# Mutating a minibinder against a Pseudomonadota protein annotated as NMDAR2C

The target is a Pseudomonadota protein annotated as an N-methyl-D-aspartate receptor NMDAR2C subunit, possibly a single domain of it. The binder is a 75-residue minibinder with three helices and a short C-terminal tail.

Target sequence: MPLTHEQWQSTWRKLGLPRPDAQWFDAIIEHYSQPHRHYHTLRHLEECFEKWEELRAESHHPGEVELALWFHDLIYDVRRHDNEERSAEQATTCLQEAGAAEETARRVHALIMATRQHDAKSDVDAAILVDVDLSILAAPAARFQEYERQIRAEYQYVPLPLFEQERKKILQAFLHRPRIFNTDKFFQRYEQAARENIEQALQGN

Starting binder: SKEEEEIFAKFIEAMYDAMEAYNAEYGAEANGEEAMRQTMKYLKKGQEEVRKKYNLTYEEVRKLFERFLSNIGRN

Predicted complex (target, then binder):
């Protein structure tokens, strides 16, 4: 389901703020369309917004979670370690230009930062955002395998044996968590599927 | 930090060198123990260059390199 100006405007209505300069939406579309992106594209955003609908009613500040979704991978360079910080700074600037309260900008910044380590720190909206971002782990097997190839393609500058070794460590870390998903709804719905996908990926590699 | 970014850029350069050398000898499709040894040879060279340039201990370089590697394949 393609992302539209109407969906962008709906986010700003939920925030209770005037729509920002049109250049922001255009920049979001352009950044998620960059040619080095294979997984972190507009399709990823679309998938996130679809999963967000399953949790939206539980959100304390749904406009803030939606804005965080729009921005959370805006800056994406696999050679950097601060993509989430830079993305959060862009969201902060956008909110400030729209006249947002400092508190609103701080909460959105913290939401985006939560996607760095996938750690919600007992915040409901952060748990929702992190679970939405991680939901690809529970995708049907064909989509999960496609996702794995897309991540590999984004890291093509890394020799394959090293990429496989480091990716294995990341996947094992998810399995070592008591829970992959932080919300009760996604834990009940998706935890087993995610663990099965990860286990199969570790066996096939 | 700005120093850390410079160090990580050196690790990326070593990675690129390893990939280039690997492709020249084995082609893009080769994988296995020899491919890993070749990769590690260039990465160790890059780590040693960083250690000397920034006057770091072996442990400091190891920790920086482990943090650099932890971003590979994330997200």
């Amino acid at each position: 389901m393609p992302l539209t100006h109407e969906q962008w405007q709906s986010t700003w209505r939920k925030l209770g703020l005037p729509r920002p300069d049109a250049q922001w939406f255009d920049a979001i579309i352009e950044h998620y369309s960059q040619p080095h992106r294979h997984y972190h594209t507009l399709r990823h955003l679309e998938e996130c917004f679809e999963k967000w609908e399953e949790l939206r009613a539980e959100s304390h500040h749904p406009g803030e979670v939606e804005l965080a979704l729009w921005f959370h991978d805006l800056i994406y360079d696999v050679r950097r370690h601060d993509n989430e910080e830079r993305s959060a700074e862009q969201a902060t600037t956008c909110l400030q230009e729209a006249g947002a309260a400092e508190e609103t900008a701080r909460r959105v910044h913290a939401l985006i930062m939560a996607t760095r380590q996938h750690d919600a720190k007992s915040d409901v909206d952060a748990a929702i955002l992190v679970d939405v971002d991680l939901s690809i782990l529970a995708a049907p097997a064909a989509r999960f395998q496609e996702y794995e190839r897309q991540i590999r393609a984004e890291y093509q500058y890394v020799p394959l044996p090293l990429f496989e070794q480091e990716r294995k460590k990341i996947l094992q870390a998810f399995l070592h968590r008591p829970r992959i998903f932080n919300t009760d709804k996604f834990f009940q719905r998706y935890e087993q599927a995610a663990r099965e996908n990860i286990e199969q990926a570790l066996q096939g590699n | 930090s700005k120093e850390e970014e410079e160090i990580f850029a050196k690790f990326i350069e070593a990675m690129y060198d390893a990939m280039e050398a690997y492709n020249a000898e084995y082609g893009a499709e080769a994988n296995g123990e020899e491919a890993m040894r070749q990769t590690m040879k260039y990465l160790k060279k890059g780590q040693e260059e960083v250690r000397k340039k920034y006057n770091l201990t072996y442990e400091e370089v190891r920790k920086l390199f482990e943090r650099f590697l932890s971003n590979i394949g994330r997200n």

The target's site centres on Tyr155 to Ile170, a largely helical stretch where the nonpolar Val158, Pro159, Pro161, Leu162 and Phe163 lead into Gln165, Glu166 and Arg167. A loop carrying Arg79, Arg80 and His81 also contributes, as do Glu84 and Arg116.

All structures and binding effects here are computed rather than measured, and may be mistaken. Each variant is built from and compared with the working design, the best so far, which is initially the starting binder.

## F8K, M36G and N75E

With F8K, M36G and N75E, predicted binding goes down sharply. Beforehand, binder Phe8 rests on target His81, Met36 on target Pro161 and Gln165, and the Asn75 backbone hydrogen-bonds to target His40. The variant cannot be placed reliably, and no single mutation can be blamed.

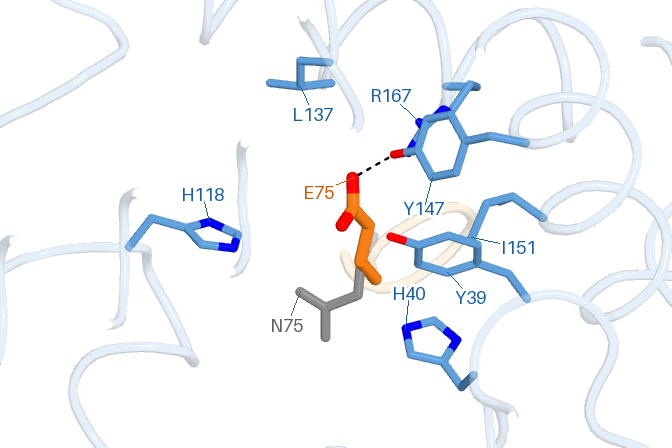
N75E near target His40, His118 and Tyr147, with the old side chain gray, the new one orange and target residues blue. Throughout, dashed lines are the polar contacts of just the one model drawn; the text follows the consensus of the predictions, so the two can differ.

## R74I

Where R74I is made, modelled affinity slips. In the binder's tail, Arg74 forms a salt bridge with target Glu84 and hydrogen-bonds to the target's Arg116 backbone. Isoleucine can do neither and lies against target Tyr155, Phe163 and Arg167, apparently a poor exchange.

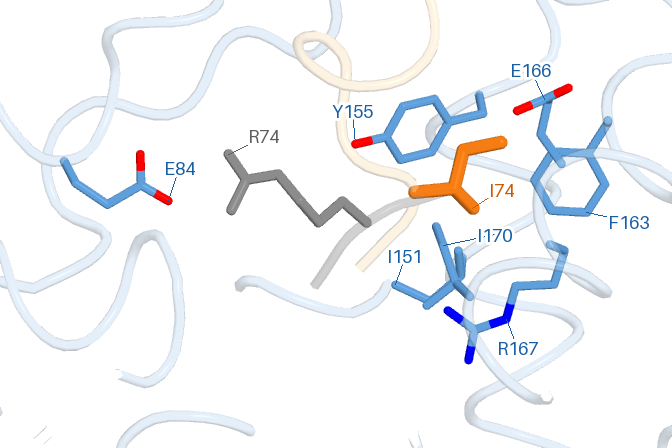
R74I among target Glu84, Tyr155, Phe163 and Arg167.

## L69Y, S70V and G73V

Carrying L69Y, S70V and G73V, the binder is predicted to bind less well than the working design. Binder Tyr69 trades leucine's contact with target Leu162 for a hydrogen bond to Gln165. Binder Val70 makes no lasting contact, while Val73 meets target Tyr155, Phe163, Glu166 and Ile170 but loses glycine's backbone hydrogen bond to Arg167. Either trade could be costly.

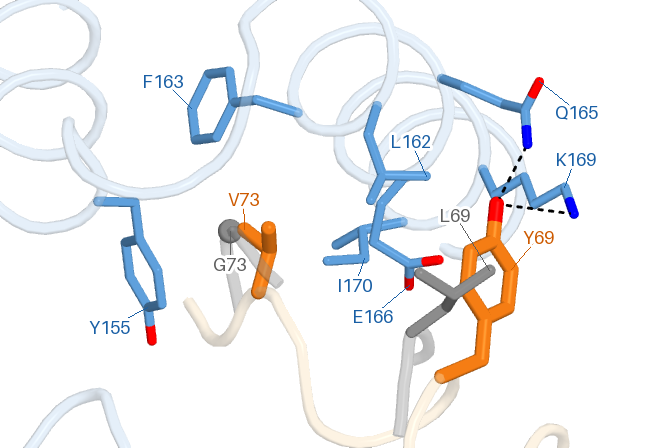
G73V and L69Y beside target Tyr155, Leu162, Gln165 and Glu166.

## F8Y, G73N and R74K

With F8Y, G73N and R74K, computed binding falls steeply. Binder Tyr8 stays on target His81, but Asn73 loses the backbone bond to target Arg167. Binder Lys74 gives up the bridge to target Glu84 and sits near the like-charged Arg116, suggesting that positive charge alone cannot replace arginine's geometry.

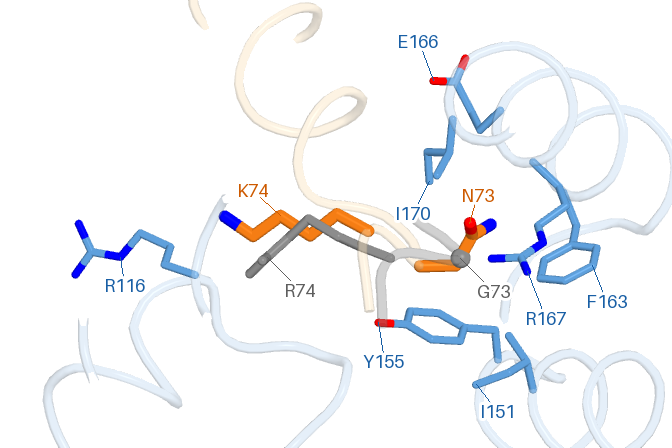
G73N and R74K near target Arg116, Tyr155 and Arg167.

## F8L

Where F8L is made, predicted affinity climbs substantially, and this becomes the working design. On binder helix 1, Phe8 presses against target His81, whereas leucine only grazes His81 and Arg79. Elsewhere, binder Asn75 gains a hydrogen bond to target Tyr147, and Glu5 no longer sits near the like-charged target Asp82. Perhaps the smaller side chain lets the binder settle better.

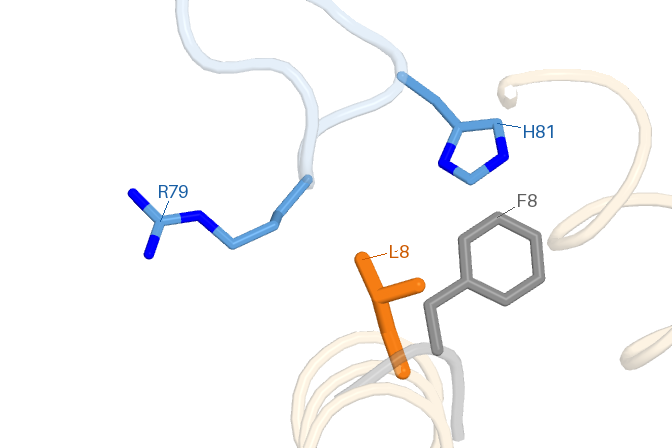
F8L beside target Arg79 and His81.

## L8V, L43G and F68K

Carrying L8V, L43G and F68K, the binder is severely impaired in predicted binding. The original residues only brush the target, and the variant has no dependable placement, so contacts explain little. Glycine in helix 2 and lysine in helix 3 might destabilise the binder itself.

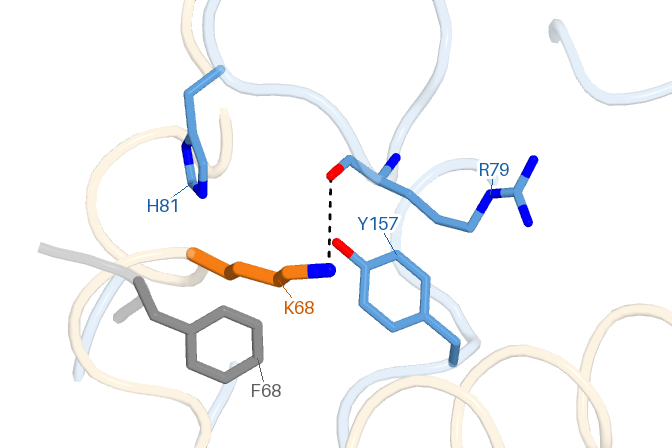
F68K near target Arg79, His81 and Tyr157.

## M36Y

With M36Y, modelled binding goes down. On binder helix 2, Met36 lies across target Pro161, Leu162 and Gln165. Tyrosine keeps the proline and leucine contacts and hydrogen-bonds to the glutamine, but its rigid ring may fit less well than a flexible chain.

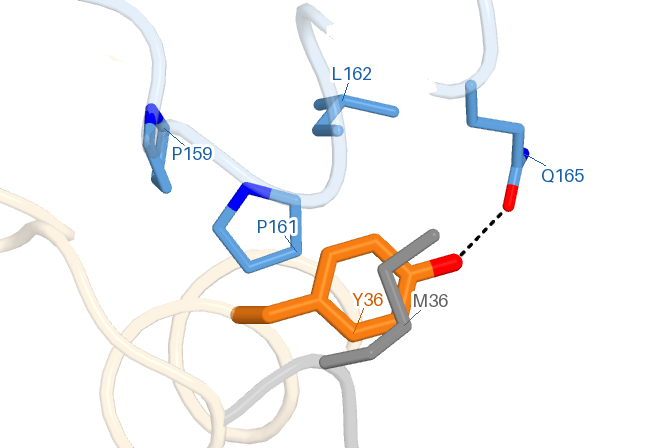
M36Y against target Pro161, Leu162 and Gln165.

## G73Y

Where G73Y is made, expected affinity drops sharply. The ring reaches target Phe163, Glu166, Arg167 and Ile170, but the backbone hydrogen bond to Arg167 disappears, as does binder Asn71's bond to the target's Val78 backbone. The tail probably needs glycine's small size or backbone freedom to seat itself.

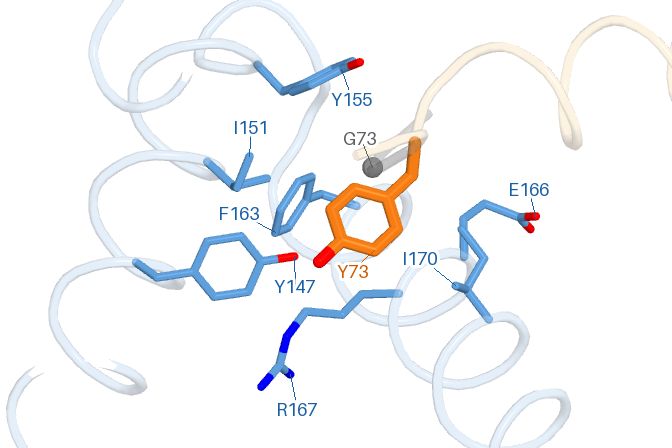
G73Y among target Phe163, Glu166, Arg167 and Ile170.

## N71I, I72Y and R74H

Carrying N71I, I72Y and R74H, the binder has weaker predicted binding. Binder Ile71 loses asparagine's hydrogen bonds to the target backbone at Val78 and Arg80, and Tyr72 exchanges target Phe163 for Tyr155. Binder His74 offers target Glu84 a hydrogen bond in place of a salt bridge. The thinner polar network plausibly contributes.

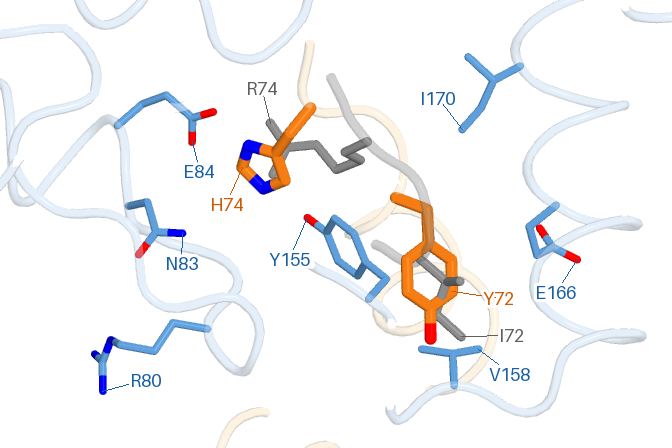
I72Y and R74H near target Glu84, Tyr155, Val158 and Glu166.

## L8F, Y22E and L43R

With L8F, Y22E and L43R, computed binding goes far down. The binder shifts, and although its Arg43 gains a salt bridge to target Glu166, Glu22 abandons tyrosine's contacts with target Pro159 and Pro161. Position 8 also reverts to the less favoured phenylalanine, so the causes are entangled.

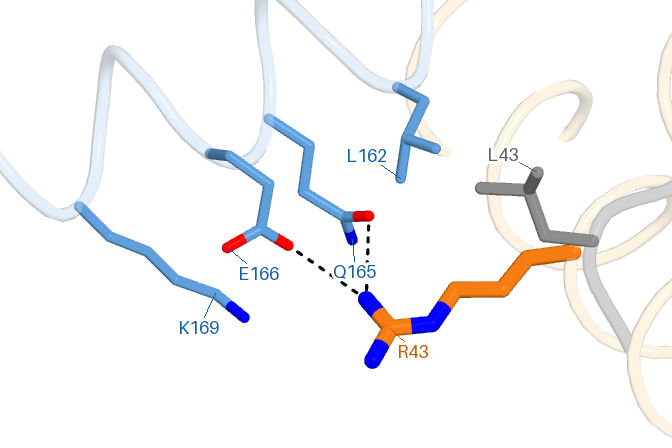
L43R near target Gln165, Glu166 and Lys169, with the old binder laid onto the new pose.

## Y16Q

Where Y16Q is made, predicted affinity falls heavily. On binder helix 1, Tyr16 hydrogen-bonds to target Arg79 and leans on Tyr157, while glutamine scarcely reaches the arginine. Binder Tyr22 also leaves target Pro159 and Pro161, so the ring at 16 may help position the helix.

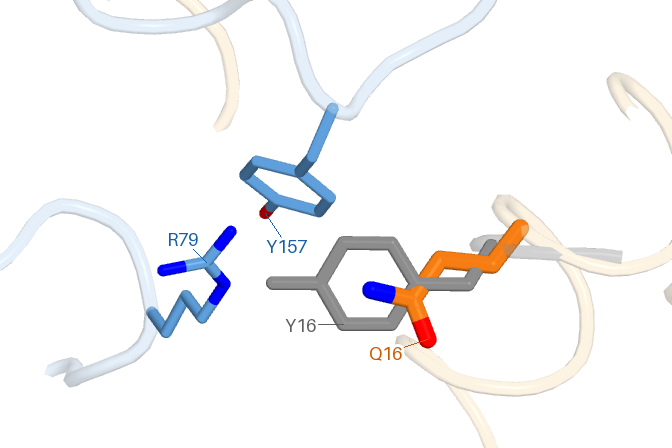
Y16Q beside target Arg79 and Tyr157.

## I72K

Carrying I72K, the binder is greatly impaired in modelled binding. Binder Ile72 nestles against target Val158, Phe163 and Glu166, and with lysine no trustworthy complex emerges. Putting a charge into this mostly nonpolar patch is the likely penalty.

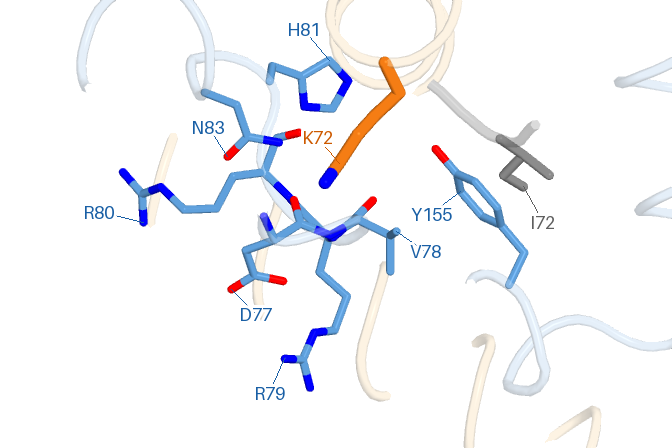
I72K, with the variant laid onto the earlier design's pose, near target Val78, Arg80 and Tyr155.

## T39I

With T39I, predicted binding essentially stays put. On binder helix 2, isoleucine keeps threonine's contacts with target Pro159 and Leu162 and adds Pro161, without evident benefit. The working design keeps Thr39.

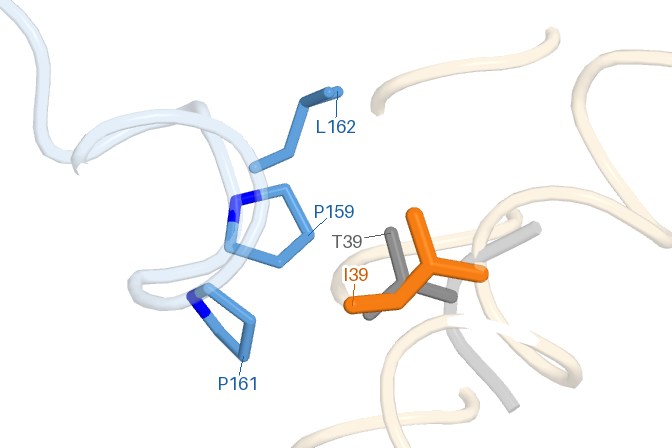
T39I against target Pro159, Pro161 and Leu162.

## M36L

Where M36L is made, computed affinity slips. Leucine retains target Pro161 and Leu162 but misses Gln165. Taken with the tyrosine variant, this suggests that methionine's reach and flexibility both matter.

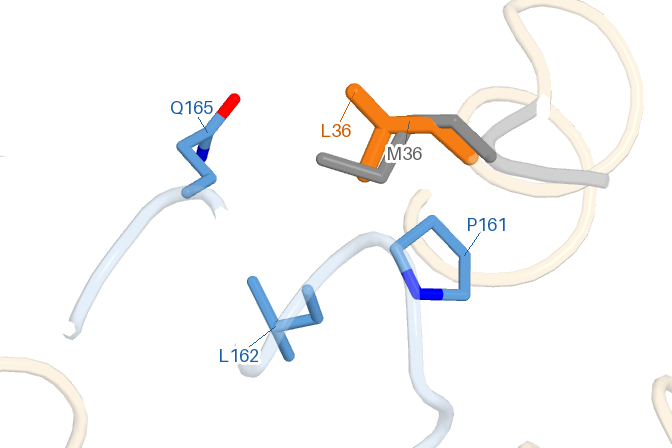
M36L beside target Pro161, Leu162 and Gln165.

## Y22F, R37K and I72L

Carrying Y22F, R37K and I72L, the binder is about unchanged in predicted binding, and the working design stands. Binder Phe22 keeps target Pro159 but not Pro161, position 37 stays off the interface, and Leu72 swaps target Phe163 for Leu162. Each mutation preserves side-chain character, which may explain the tolerance.

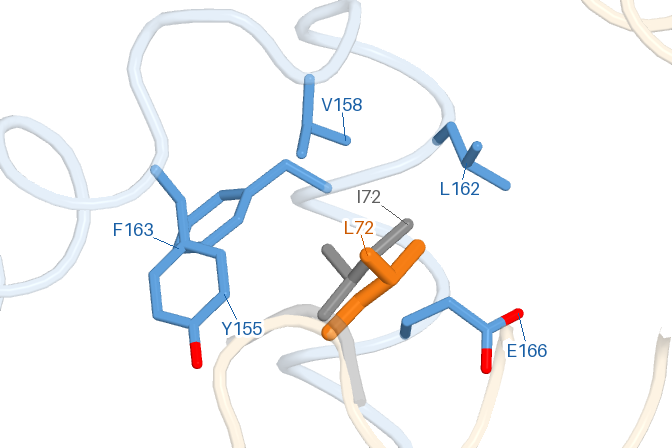
I72L among target Val158, Leu162, Phe163 and Glu166.

## A18R, M40H and L69Q

With A18R, M40H and L69Q, predicted binding goes up, and all three enter the working design. Binder positions 18 and 40 lose their faint target contacts, while Gln69 on helix 3 exchanges leucine's contact with target Leu162 for a hydrogen bond to Glu166. Binder Glu5, Leu8 and Ile12 also engage target His81, as Met15 leaves target Tyr157, Val158 and Leu162. The glutamine's bond is an appealing explanation, but no variant isolates it.

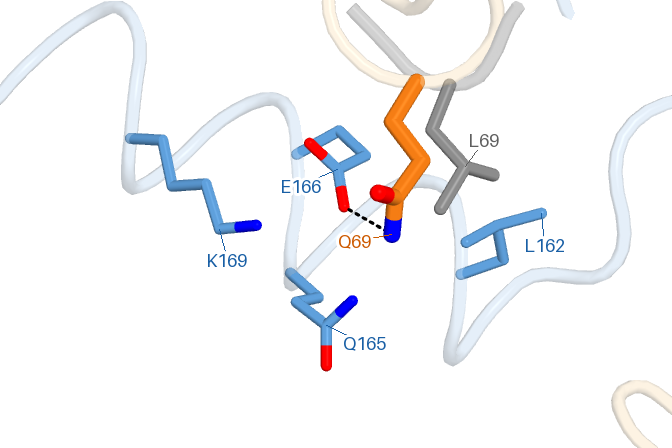
L69Q near target Leu162 and Glu166.

## M19Y, A35Q and G73M

Where M19Y, A35Q and G73M are made, modelled affinity plunges. Binder Tyr19 adds target Tyr157 and Leu162 to methionine's contacts, and Gln35 finds no stable partner. Binder Met73 gains packing but loses the backbone bond to target Arg167, echoing G73Y, though the other mutations may contribute.

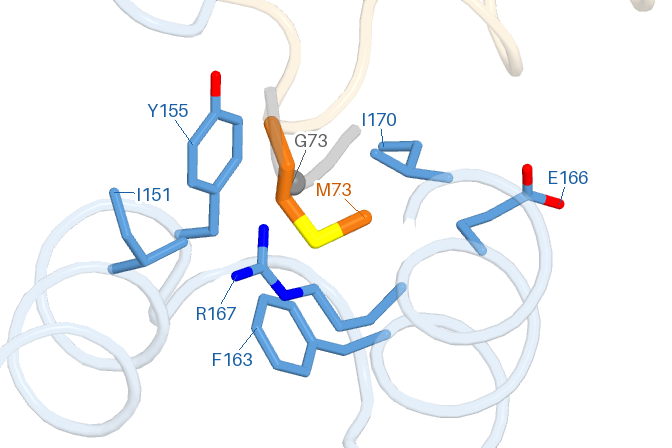
G73M among target Tyr155, Phe163, Arg167 and Ile170.

## T39V

Carrying T39V, the binder roughly matches the working design in expected binding, and Thr39 stays. Valine meets target Pro159 and Leu162 just as threonine does, so the hydroxyl seems dispensable.

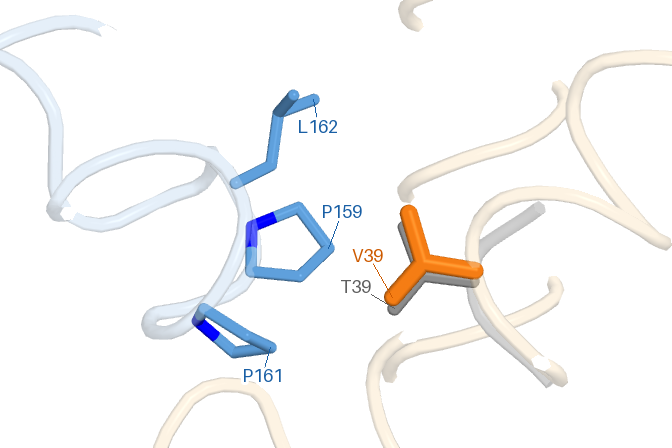
T39V against target Pro159, Pro161 and Leu162.

## The resulting design and what the target wants

The best design overall carries F8L, A18R, M40H and L69Q, and is predicted to bind far better than the start.

Final binder: SKEEEEILAKFIEAMYDRMEAYNAEYGAEANGEEAMRQTHKYLKKGQEEVRKKYNLTYEEVRKLFERFQSNIGRN

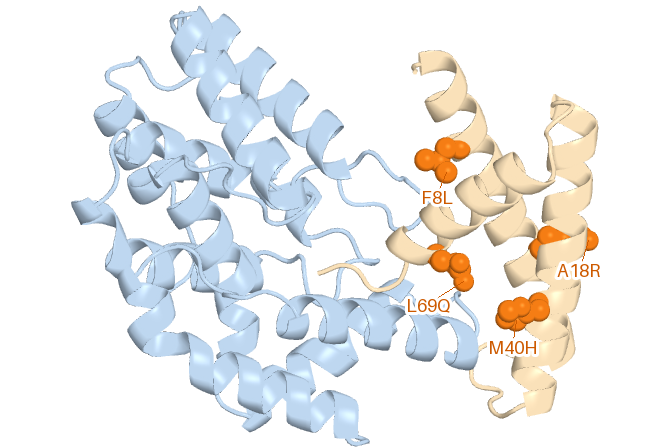
The final complex, with the target pale blue, the binder pale orange and side chains that differ from the start as orange spheres.

In the binder's tail, the predictions favour an aliphatic residue at 72 against target Val158 and its neighbours, glycine at 73 for the backbone bond to target Arg167, and arginine at 74 for target Glu84 and the Arg116 backbone.

On the binder's helices, they favour leucine over phenylalanine at 8 beside target His81, tyrosine at 16 beside target Arg79, and methionine at 36 across target Pro161, Leu162 and Gln165. Position 39 accepts threonine, valine or isoleucine. Glutamine at 69, facing target Glu166, is supported only in company with binder Arg18 and His40.

The predictions argue against lysine at 72, a larger residue at 73, and losing Tyr16 or Arg74. Extra packing is a poor bargain when it displaces the tail's hydrogen bonds or salt bridge.